The target was a bacterial DUF86 domain-containing protein.

Target sequence: MHDVVVNKIQTLERCLKRIEEEYVGSEDTFEENYTKQDSVILNLERASQATIDMATHIVKVKGLGLPNTSRELFDLLLENHIISEDVCKQMQGMVGFRNIAVHDYQNLNLEIVVAIVENHLGDFHAFIKEVFSGYLDKK

Starting minibinder sequence: SELSPEEKEKEEKERKERIKEVVKLLRQLNEIIKEAKKQGKSLKKFVELAMEFYYVAGTAIEYSKHPKEDLEELREILEEARKVLAQ

Every structure and every effect on binding described here was predicted by computation, and none was measured.

The first mutant, G58W+E62M, was computed to be unfavorable. On the binder's second helix, G58 had grazed target G96, while E62 had hydrogen-bonded to target S70 and N99. The mutant could not be placed reliably on the target, so any explanation is tentative: tryptophan may have lacked room, and methionine could not replace the carboxylate's hydrogen bonds. The starting design remained the parent sequence.

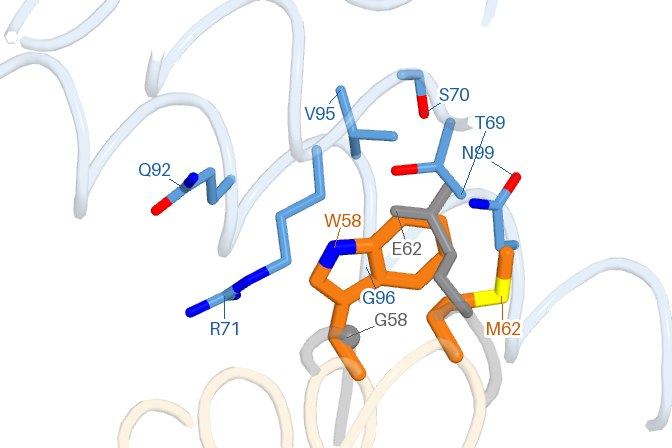
Binder mutations G58W+E62M near target T69, S70, G96 and N99, with old side chains in gray, new ones in orange and target residues in blue. Throughout, dashed lines are the polar contacts of just the one model drawn; the description keeps to bonds found in a majority of the models.

With I19W+Y54Q, computed binding stayed about level. On the first helix, tryptophan extended the contact with target H103 to I100 and D104. On the second, glutamine kept target F97 and met G96, but gave up the tyrosine's packing against I100 and I112. A gain may have offset a loss, and neither mutation was kept.

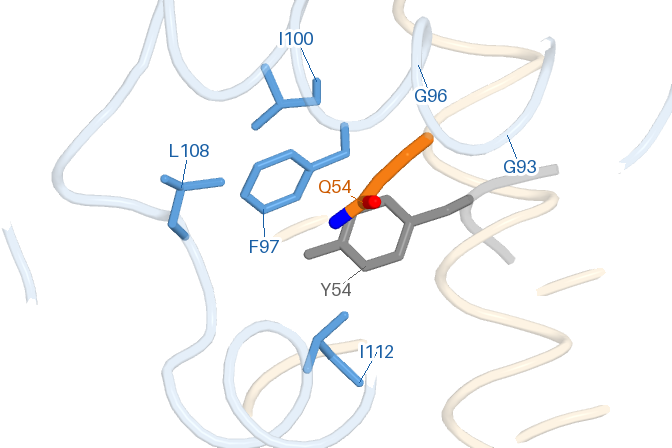
Binder mutation Y54Q with target G96, F97, I100 and I112.

R27Q alone was computed to be roughly neutral and was set aside. A salt bridge from the first helix to target D104 became a hydrogen bond to target N107, and binder I19 left target H103. One polar contact apparently could stand in for another here.

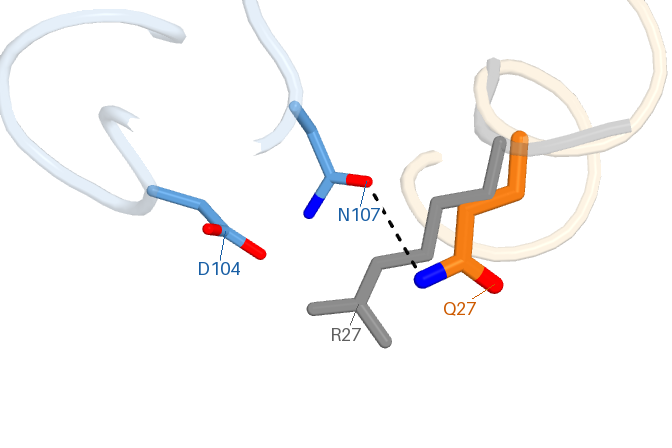
Binder mutation R27Q with target D104 and N107.

A50L+M51V made little difference to computed binding and was not retained. In the second helix, leucine reached target N109 as well as I112, while valine touched target I112 instead of I116. Binder Y54 and Y55 gained packing as I33, K37 and V47 lost some, suggesting a reshuffled interface with no net benefit.

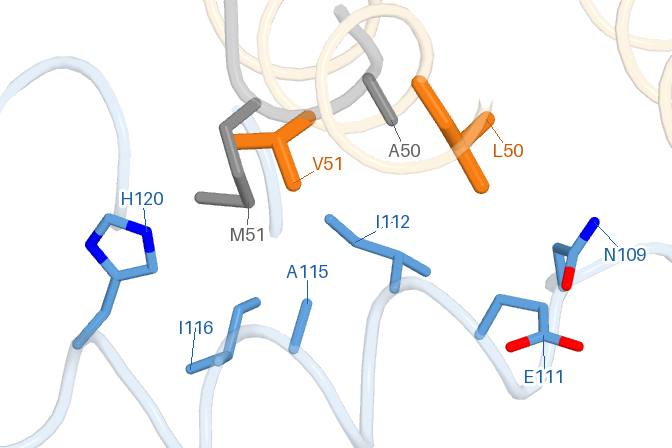
Binder mutations A50L+M51V with target N109, I112 and I116.

For N30D+Y63A, computed binding was essentially unchanged, and the parent sequence stood. Aspartate hydrogen-bonded to target N109 in place of asparagine's bond to the N107 backbone. In a binder loop, alanine surrendered most of the tyrosine's contact with target T69, hinting that the ring was dispensable.

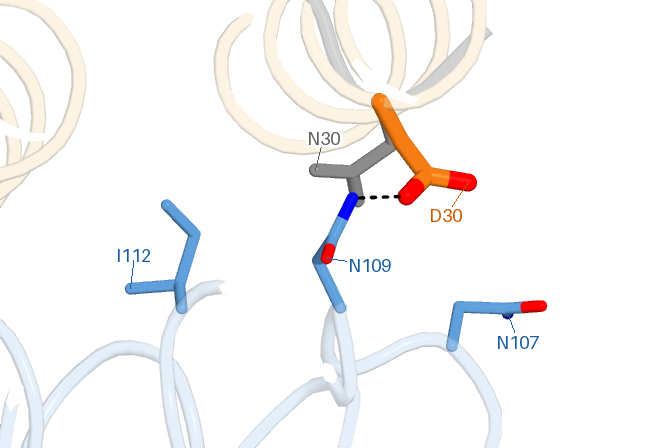
Binder mutation N30D with target N107, N109 and I112.

Y55V+T59A sent computed binding sharply up. Tyrosine had rested against target K89, whereas valine packed against target R71 and Q92. Alanine exchanged threonine's hydrogen bond to target R71 for packing with T69 and R71. Smaller nonpolar side chains plausibly let the second helix seat better, although neither mutation was tested alone. This mutant became the parent sequence.

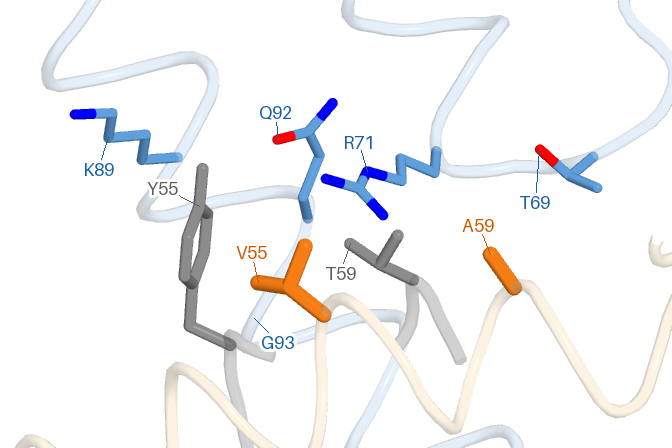
Binder mutations Y55V+T59A with target T69, R71, K89 and Q92.

N30Q+V55N was computed to be strongly unfavorable. Glutamine preserved the contacts with target N107 and N109, and the new asparagine hydrogen-bonded to target R71 and Q92. However, the binder's G58 backbone lost its bond to target N99, and binder A59 left target T69. Polar groups must shed water to enter an interface, and the new bonds may not have repaid that cost. The pair was dropped.

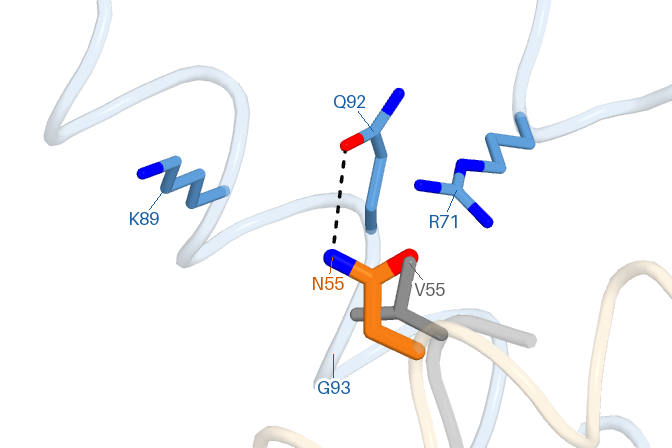
Binder mutation V55N with target R71 and Q92.

Under N30G+K37F, computed binding went far down, leaving the parent sequence in place. Binder K37, on the first helix, had formed salt bridges with target E31 and E111, but phenylalanine found no lasting partner. Glycine made a backbone hydrogen bond to target N109 while losing the bond to N107. Both the missing charge and glycine's tendency to loosen helices could have contributed.

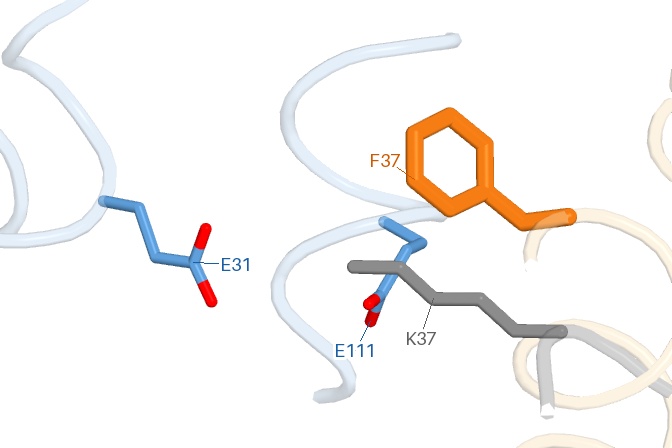
Binder mutation K37F with target E31 and E111.

K34M+A57G was computed to be favorable. Lysine had only skimmed target N109, whereas methionine lay against target E111. Glycine gave up most of alanine's contact with target I100, but binder F53 now met that residue, and binder N30 gained a hydrogen bond to target N109. Added packing on the first helix, extra room on the second, or both may have helped. Both mutations entered the parent sequence.

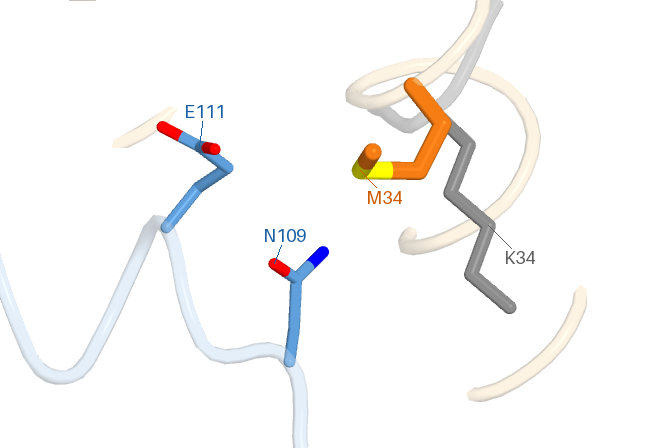
Binder mutation K34M with target N109 and E111.

M51T+A59W drove computed binding steeply down and was discarded. Threonine lost methionine's packing against target G93, and tryptophan retained target R71 but not T69. Binder M34, F53 and Y54 also lost contacts, as might happen if a bulky ring propped the helices away from the target.

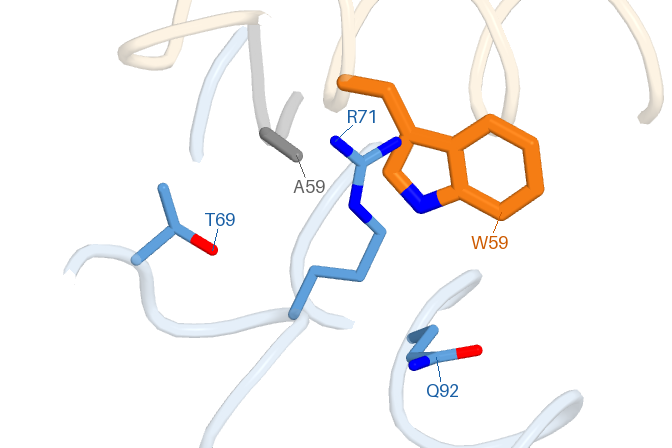
Binder mutation A59W with target T69, R71 and Q92.

The mutant K37R+A59L was computed to be highly unfavorable and was not kept. Arginine preserved the salt bridges to target E31 and E111, though not lysine's packing against E111. Leucine reached target Q92 and G96 while leaving T69. Binder N30, I33 and M34 all lost packing, so one or both larger side chains may have displaced the first helix.

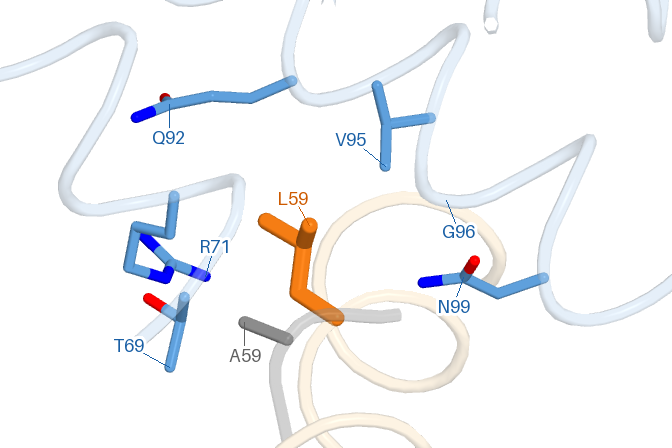
Binder mutation A59L with target T69, R71, Q92 and G96.

With V23K+K37Y, computed binding went down, and the parent sequence stayed. The new lysine still packed against target D104 and added a hydrogen bond to the target's H103 backbone. Tyrosine touched target E111 but could not form salt bridges with it or E31, and binder R27 lost its bridge to target D104. The lost charge pairs probably outweighed the gains.

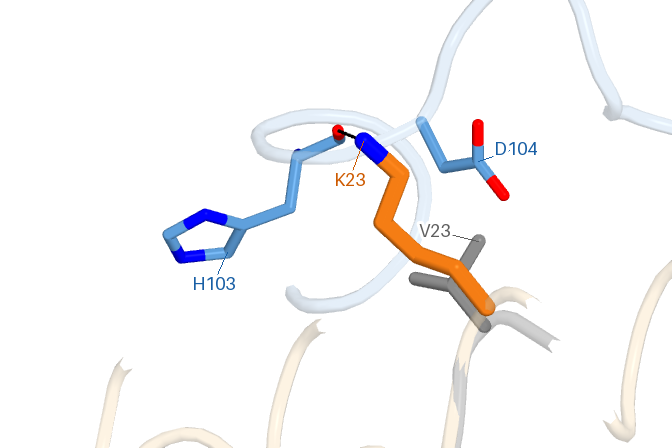
Binder mutation V23K with target H103 and D104.

L43R+A59H was computed to be unfavorable and was left behind. On the second helix, arginine turned packing against target E111 into a salt bridge, and histidine added a hydrogen bond to target T69. Yet binder G58 and E62 both lost their hydrogen bonds to target N99, suggesting that attractive local contacts came at the expense of the helix's overall fit.

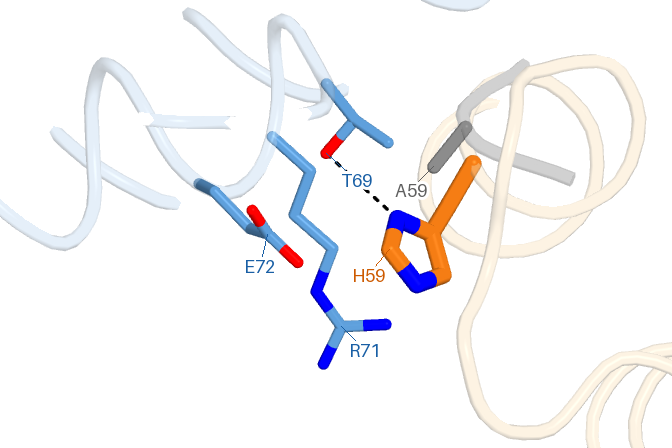
Binder mutation A59H with target T69 and R71.

After M34H+G57M, computed binding went down by a wide margin, so neither was carried forward. Histidine lost methionine's hold on target E111. The new methionine packed against target I100, but binder I19, V23 and R27 lost their contacts with target H103 and D104. Filling the space beside target I100 may have pushed that part of the first helix away.

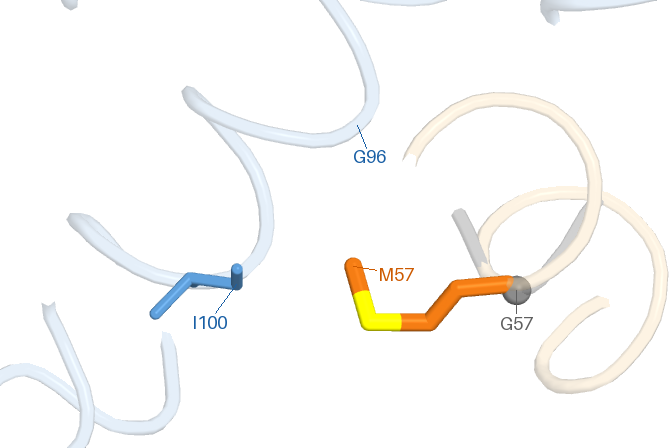
Binder mutation G57M with target G96 and I100.

R27A+Y63E brought computed binding down and was passed over. Alanine removed the salt bridge to target D104 and, unlike the earlier glutamine, offered no polar substitute. Glutamate only brushed target N68, where tyrosine had packed, and binder G58 lost its backbone bond to target N99. Either mutation could have been responsible.

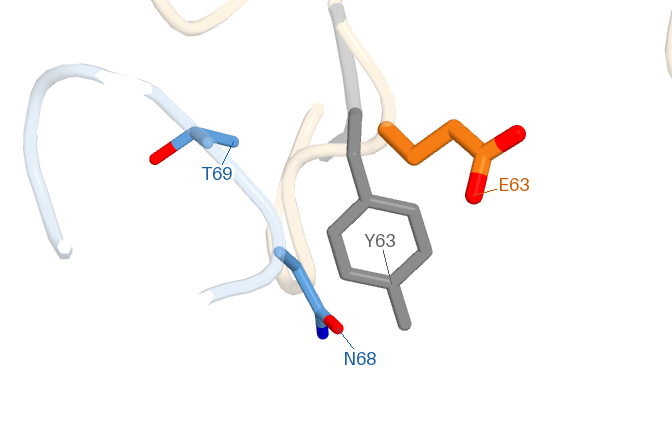
Binder mutation Y63E with target N68 and T69.

The single mutation L26N was computed to be favorable and joined the parent sequence. On the first helix, leucine had scarcely reached target I100, whereas asparagine packed against it. Binder I61 also shifted from target N99 to H103. The gain belonged to this mutation alone, although the contacts did not explain why a polar side chain suited a nonpolar neighbor.

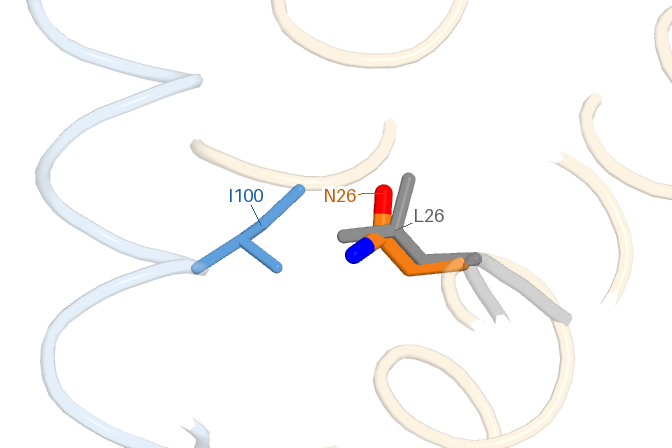
Binder mutation L26N with target I100.

The best design overall carried L26N+K34M+Y55V+A57G+T59A. Its computed binding was far above that of the start, and its interface was predicted with confidence.

Final sequence: SELSPEEKEKEEKERKERIKEVVKLNRQLNEIIMEAKKQGKSLKKFVELAMEFYVVGGAAIEYSKHPKEDLEELREILEEARKVLAQ

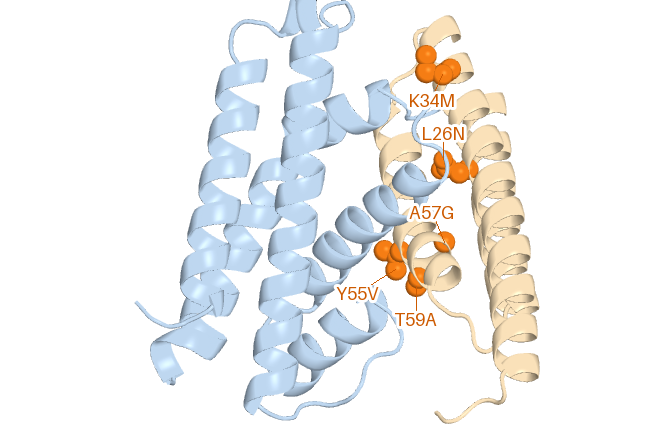
The whole final complex, with the target in pale blue, the binder in pale orange and side chains that differ from the start as orange spheres.

Against this target, the predictions favored a second helix with compact side chains facing target T69, R71, Q92, N99 and I100: valine at binder position 55, alanine at 59, and glycine at 57 and 58. Around them, binder Y54 laid its ring against target F97 and I112, while the binder's G58 backbone and E62 hydrogen-bonded to target N99, with E62 also bonding to target S70.

On the first helix, the predictions favored lysine at 37 for target E31 and E111, methionine at 34 against target E111, and asparagine at 26 beside target I100. Polar side chains at binder positions 27 and 30 served the target loop bearing D104, N107 and N109, with some latitude in their identity.

The changes to avoid, by the same predictions, were bulk at binder positions 57 to 59, an aromatic ring or even arginine at 37, and asparagine at 55. Each was tested alongside another mutation, so these warnings remain inferences, firmest where several variants agreed. A new hydrogen bond or salt bridge did not ensure higher computed binding when contacts elsewhere were lost.